The starting design is a 94-residue minibinder that lays its second and third helices against a strand and neighboring helices of its target, the addiction module toxin RelE from Actinomycetota. All structures and binding outcomes here are predictions, with no measurements behind them.

Target sequence: MSRLEAKFTASFGSDLKRMAKRKNRNLVELEKVLELVLENSQKSLNELRQRHRMHTLSGKWAGRKECHVANMGDWLLIWSTDERFAYFERTGTHDELFR

Starting binder: DPFVEEGREILEELIAVEEAAGDLGSAEFFFLLINYYADYGSLEIYIVLLRILIRQLEKKAKMSKSKKIKKGYKKVIKKLKKLLKKVEKEKAAQ

This is the structural model for those sequences.
């Protein structure tokens, strides 16, 4: 497994703008999680599973991964990967992403 | 916006490096990053995404087997770190 390169969608950019305006949303925590995804090592993926509840989504989101950005608060990250890239697609609350 | 203008100048250099490397992945990321900042105006988002980009380029420079491409990445990284410091100072002043 090798480090992935980041790509972002337009929706992710809009989601970031919304999250950055909110009080008590620490973008340093998001940065840490983005780095764990990009590192793409057994250790980083284990940390995502154990500390961030990473799992694979189903239904219309089939094949995408989801995790929790921090221990507290309703803040999710949704992405997909191939052999070279992580595609960061959405971030936000459960209601914003799944309603 | 001077941060957008400086970012675009650095992007042109990164495109040249990555065209020579045959891999425009980080240039595409930086293009979107600049556009996010230009559209949204959030210094905090710019800081986060610049840090991600810099780390990505540091690893590409380390793994590059071409001396010319490695040097090109290092030059871009130096400029990005200077830009990041300016943006961080501006945010701290708010």
């Amino acid at each position: 497994m090798s480090r992935l390169e980041a790509k972002f969608t337009a929706s992710f950019g809009s989601d970031l703008k919304r999250m950055a305006k909110r009080k008590n949303r620490n973008l340093v925590e998001l940065e840490k999680v983005l780095e764990l995804v990009l590192e793409n090592s057994q250790k980083s993926l284990n940390e995502l599973r154990q500390r961030h509840r990473m799992h694979t989504l189903s239904g219309k989101w089939a094949g995408r991964k989801e995790c929790h950005v921090a221990n507290m608060g309703d803040w999710l990250l949704i992405w997909s990967t191939d052999e070279r890239f992580a595609y960061f697609e959405r971030t936000g609350t459960h209601d914003e992403l799944f309603r | 916006d001077p941060f957008v203008e400086e970012g675009r100048e650095i992007l042109e250099e990164l495109i040249a490096v990555e065209e020579a490397a045959g891999d425009l992945g980080s240039a595409e990321f930086f293009f979107l990053l600049i556009n996010y900042y230009a559209d949204y105006g959030s210094l905090e988002i710019y800081i986060v995404l610049l840090r991600i980009l810099i780390r990505q380029l540091e690893k590409k420079a380390k793994m590059s087997k071409s001396k010319k491409i490695k040097k090109g990445y290092k030059k871009v990284i130096k400029k990005l770190k200077k830009l990041l410091k300016k943006v961080e100072k501006e945010k701290a002043a708010q």

Binder helix 2 follows the target strand, with F29 resting on target A6 and F8. From helix 3, I45, V48, L49 and I52 cover a nonpolar patch that includes target F8, L16, L27 and L34. Each step makes one or more swaps in the incumbent, the best binder so far, and is compared with it.

The first swap is R51Y in helix 3, where the arginine forms a salt bridge with target E31. Computed binding goes down sharply, and the swap is dropped. The variant cannot be placed reliably, but the likely cost is the charge pairing, which neutral tyrosine cannot supply.

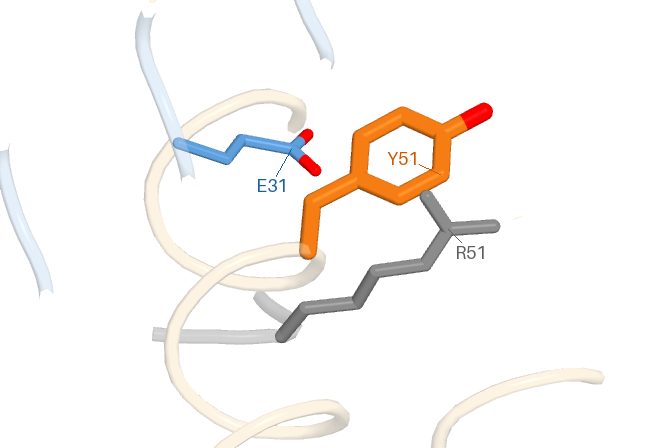
Binder R51Y beside target E31, with the old side chain gray, the new one orange and the target residue blue. Dashes in these pictures mark polar contacts in a single prediction; the text follows the consensus of the predictions, so the two can differ.

Q56D changes a helix 3 glutamine that lies against target E5 and hydrogen bonds to the backbone of target A6. The swap is computed to be unfavorable and is discarded. No dependable pose emerges; aspartate may be too short to reach that backbone.

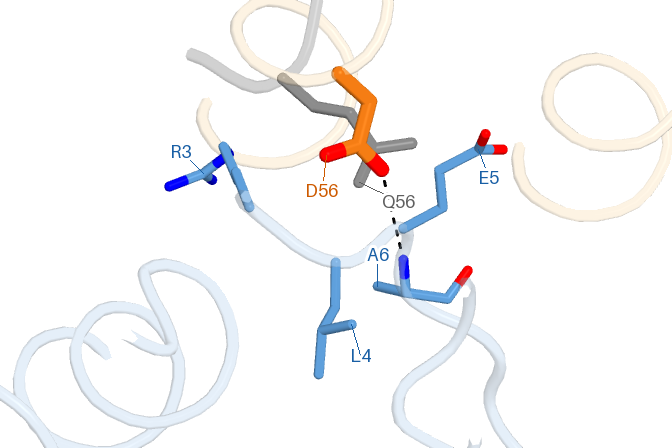
Binder Q56D with target R3, L4, E5 and A6.

The next step pairs E44D and R55K in helix 3. Binder E44 touches target L27, while R55 bridges to target E31 and E35. Computed binding holds level, so the incumbent stays. D44 only grazes target L27, and K55 rests on target E35 without the salt bridges, suggesting that these are dispensable.

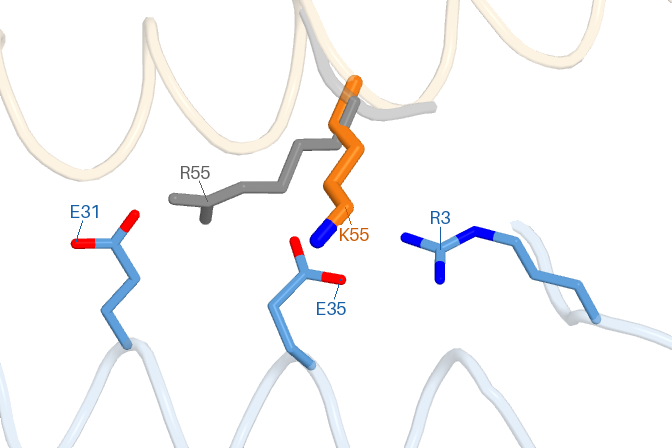
Binder R55K with target R3, E31 and E35.

D23E and R55L alter that same arginine and a loop aspartate, which pairs with target R84 near the like-charged target E5. Together they are predicted to be damaging, and neither is kept. The bound arrangement is uncertain. Losing positive charge beside the target's glutamates could be responsible, as could lengthening the loop's acid.

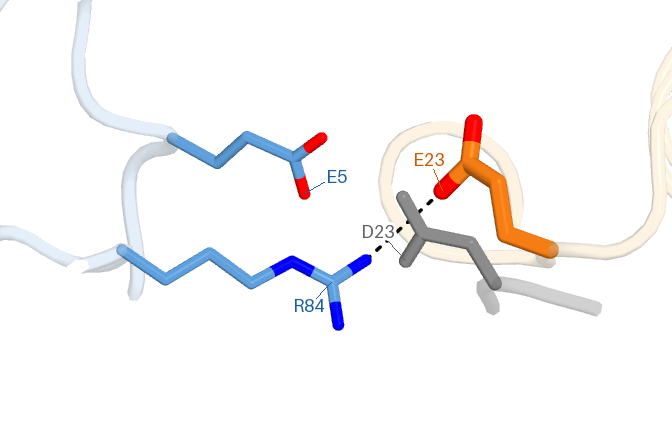
Binder D23E with target E5 and R84.

E28D shortens the helix 2 partner of target K7, while Q56F replaces the glutamine at target E5 and A6. Computed binding falls steeply, leaving the incumbent in place. There is no trustworthy pose to inspect. Phenylalanine cannot make the backbone hydrogen bond and aspartate may miss the lysine, but the effects cannot be separated.

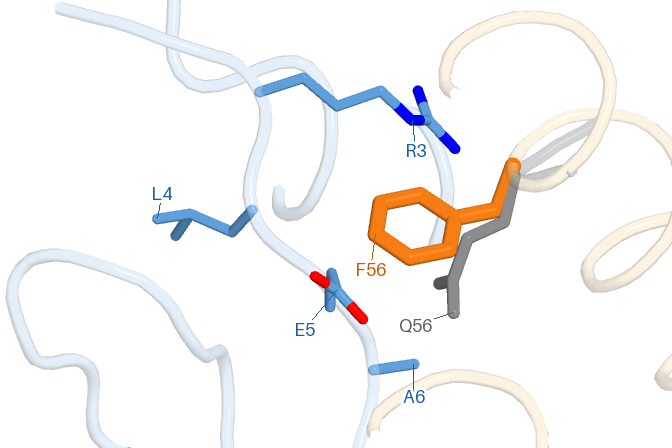
Binder Q56F, laid onto the earlier design's pose, with target R3, L4, E5 and A6.

In helix 2, Y40S replaces a tyrosine that hydrogen bonds to target S14 and leans on target K17. Computed binding goes up greatly, and this variant becomes the incumbent. Serine still touches target K17, which gains a salt bridge and a backbone hydrogen bond with binder D39. Removing the ring plausibly lets the lysine reach this acidic neighbor.

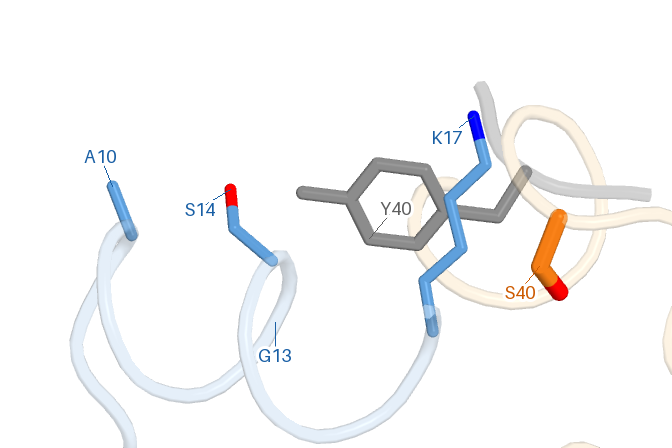
Binder Y40S with target A10, G13, S14 and K17.

L32F and S40W follow, changing a helix 2 leucine that scarcely reaches target F8 and the serine at target K17. The pair is computed to be unfavorable and is set aside. F32 packs against target F8 and W40 against target K17 and A20, but binder D39 loses its backbone hydrogen bond and Y36 shifts its contacts. Renewed crowding at position 40 would fit, although F32 may contribute.

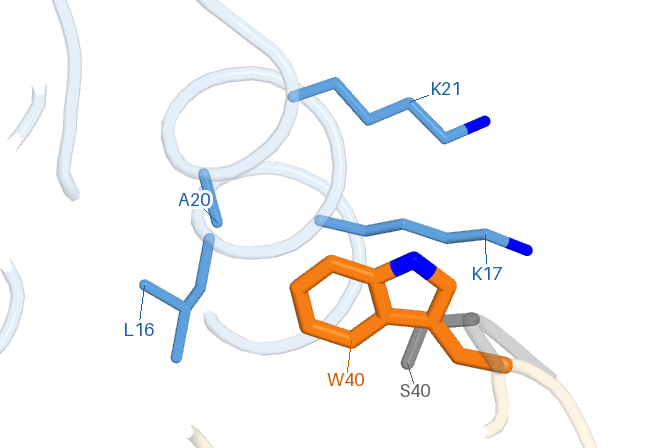
Binder S40W with target L16, K17, A20 and K21.

K59Y swaps a helix 3 lysine that touches target R3 and hydrogen bonds to its backbone. The change is predicted to be advantageous and is carried forward. Tyrosine keeps the packing without the hydrogen bond; elsewhere, binder I52 gains contact with target E31 and binder L49 leaves target F8. The flat ring may offer arginine a better surface while removing a like charge.

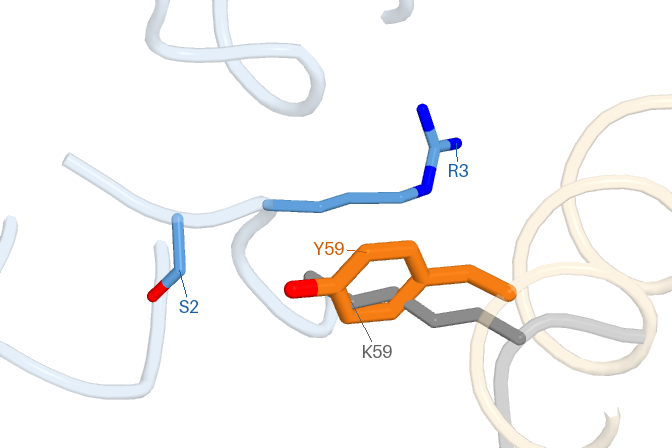
Binder K59Y with target S2 and R3.

L32K puts a charge in place of the leucine at the fringe of target F8. Computed binding is essentially unchanged, and the incumbent stands. Lysine likewise only brushes target F8, which may explain the indifference, although binder S26 gains a hydrogen bond to target E5.

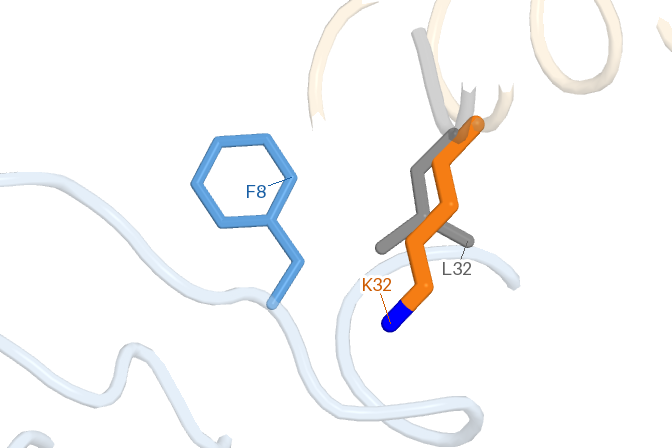
Binder L32K with target F8.

L32K is next combined with Y36L, whose helix 2 tyrosine touches target F8 and G13 and hydrogen bonds to the backbone of target T9. Computed binding goes up, and both swaps enter the incumbent. L36 fits against target F8, G13 and K17, while K32 now lies along target F8 and bonds to its backbone. Since L32K alone is neutral, the gain requires Y36L, either by itself or perhaps by making room for the lysine.

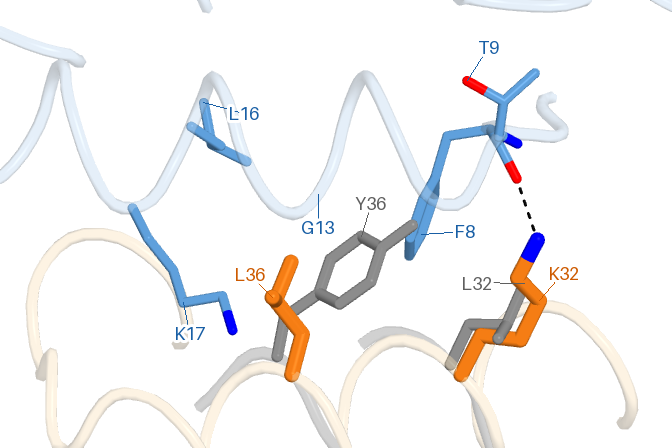
Binder Y36L and L32K with target F8, T9, G13, L16 and K17.

E44A trims a glutamate that, in this incumbent, both touches target L27 and hydrogen bonds to its backbone. The swap is predicted to be tolerated, with no gain to keep. Alanine hardly reaches the leucine, so those contacts apparently add little.

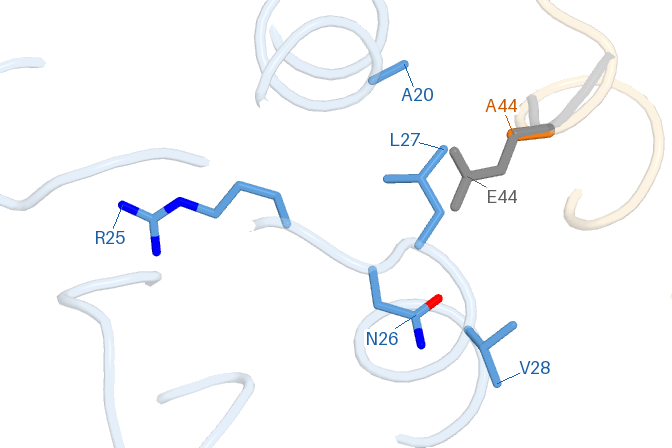
Binder E44A with target A20, R25, N26, L27 and V28.

S40A and K60I change the serine at target K17 and a helix 3 lysine paired with target E5. With computed binding about the same, neither is adopted. Alanine still meets target K17, consistent with small size mattering more than the hydroxyl. I60 gives up the salt bridge and binder S26 loses its hydrogen bonds to target E5, but binder D23 no longer sits close to that acid, possibly offsetting the losses.

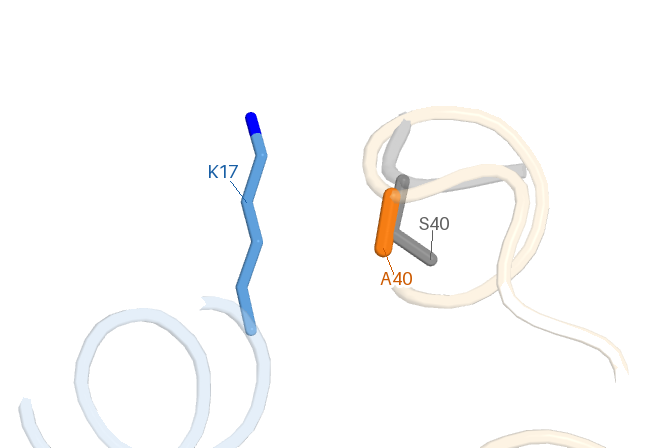
Binder S40A with target K17.

G25R adds a long side chain to helix 2, where glycine has only glancing contact with target E5. The swap is computed to be neutral, so glycine stays. Arginine reaches target F85 but sits near the positive target K7 and R84, and binder E28 loses its salt bridge. Added packing and poorer electrostatics may cancel.

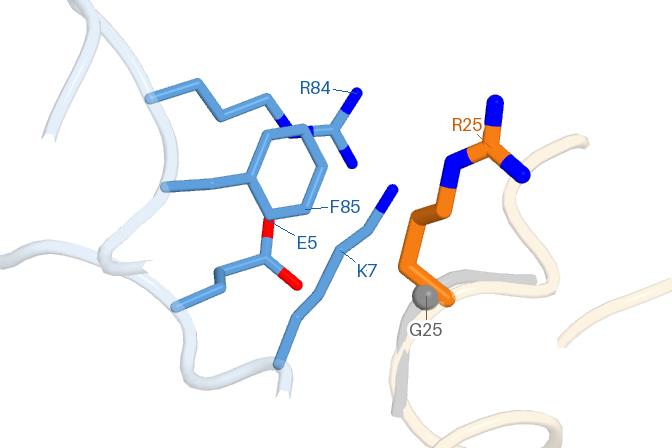
Binder G25R with target E5, K7, R84 and F85.

E44D, now alone, shortens the glutamate bonded to the backbone of target L27. Computed binding scarcely moves, and the incumbent is retained. Aspartate touches the leucine without the hydrogen bond, again suggesting that the bond is optional.

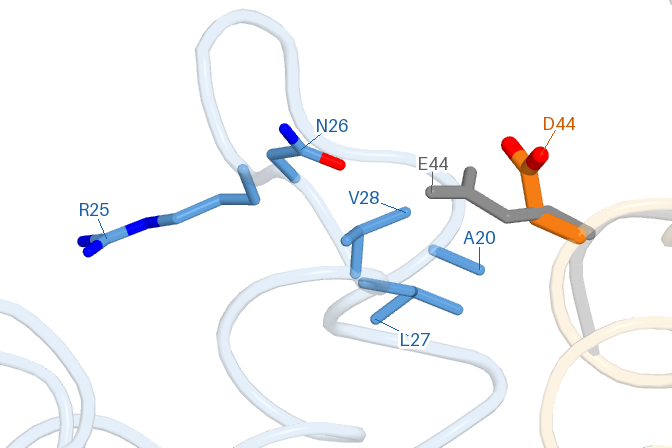
Binder E44D with target A20, R25, N26, L27 and V28.

F29Y adds a hydroxyl to the helix 2 ring lying on target A6 and F8. It is predicted to be tolerated without benefit and is not kept. Tyrosine covers the same residues, so the shared ring probably does the work.

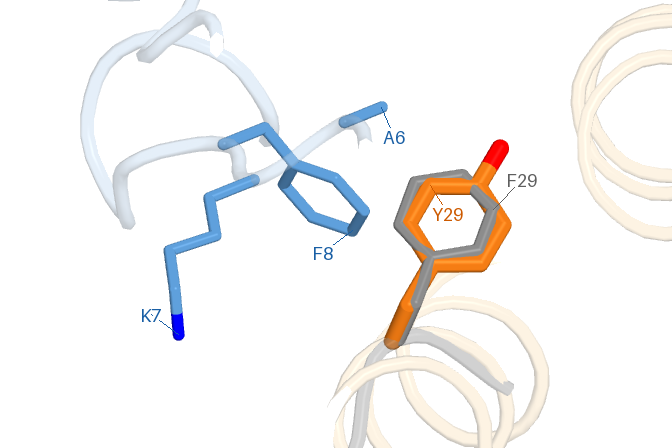
Binder F29Y with target A6, K7 and F8.

Q56E puts an acid in place of the glutamine, which now hydrogen bonds to target E5 as well as the backbone of target A6. Computed binding stays level, and glutamine remains. Glutamate keeps the backbone bond despite the like charge of target E5, though binder S26 loses its bonds to that residue. The earlier aspartate and phenylalanine variants, made in the starting design, suggest by contrast that length and shape matter more here than charge.

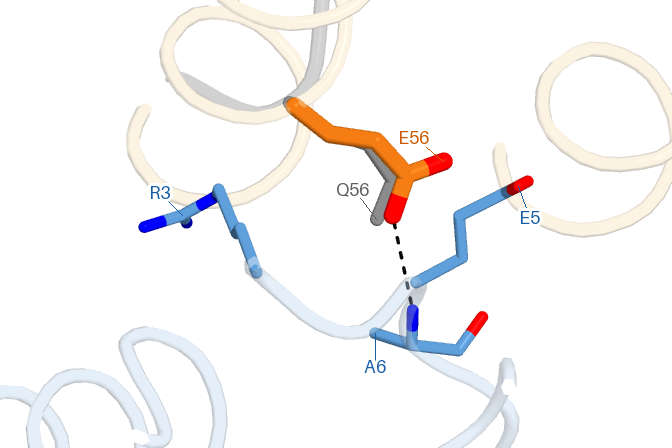
Binder Q56E with target R3, E5 and A6.

The best design overall carries L32K, Y36L, Y40S and K59Y. Its computed binding is far better than that of the start, and its interface is predicted with confidence.

Final binder: DPFVEEGREILEELIAVEEAAGDLGSAEFFFKLINLYADSGSLEIYIVLLRILIRQLEYKAKMSKSKKIKKGYKKVIKKLKKLLKKVEKEKAAQ

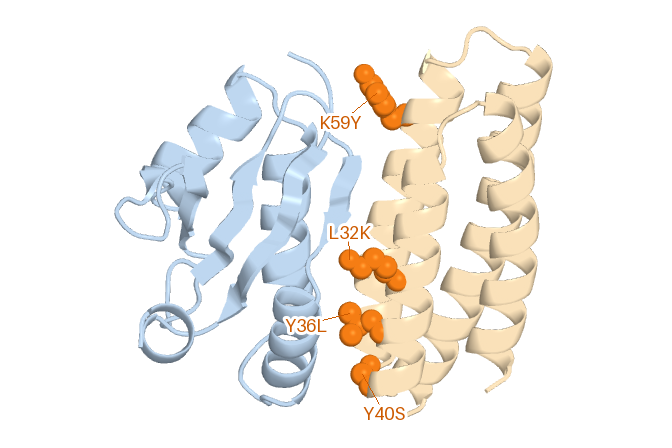
The final complex, with the target pale blue, the binder pale orange and side chains that differ from the start as orange spheres.

The predictions favor a binder that covers the target's nonpolar patch with an aromatic ring at position 29 and aliphatic side chains at 45, 48, 49 and 52, though the latter group is never varied. They favor a small residue at 40, leaving target K17 free to meet binder D39; leucine at 36 alongside lysine at 32; and tyrosine at 59 against target R3. Among the polar contacts, they support arginine at 51 opposite target E31 and a side chain of glutamine's length at 56 to reach the target backbone. Position 44 is permissive.

The predictions argue against tyrosine at 51, aspartate at 56 and a bulky ring at 40. With less certainty, because the evidence comes from paired swaps, they also discourage phenylalanine at 56 and losing the positive charge at 55.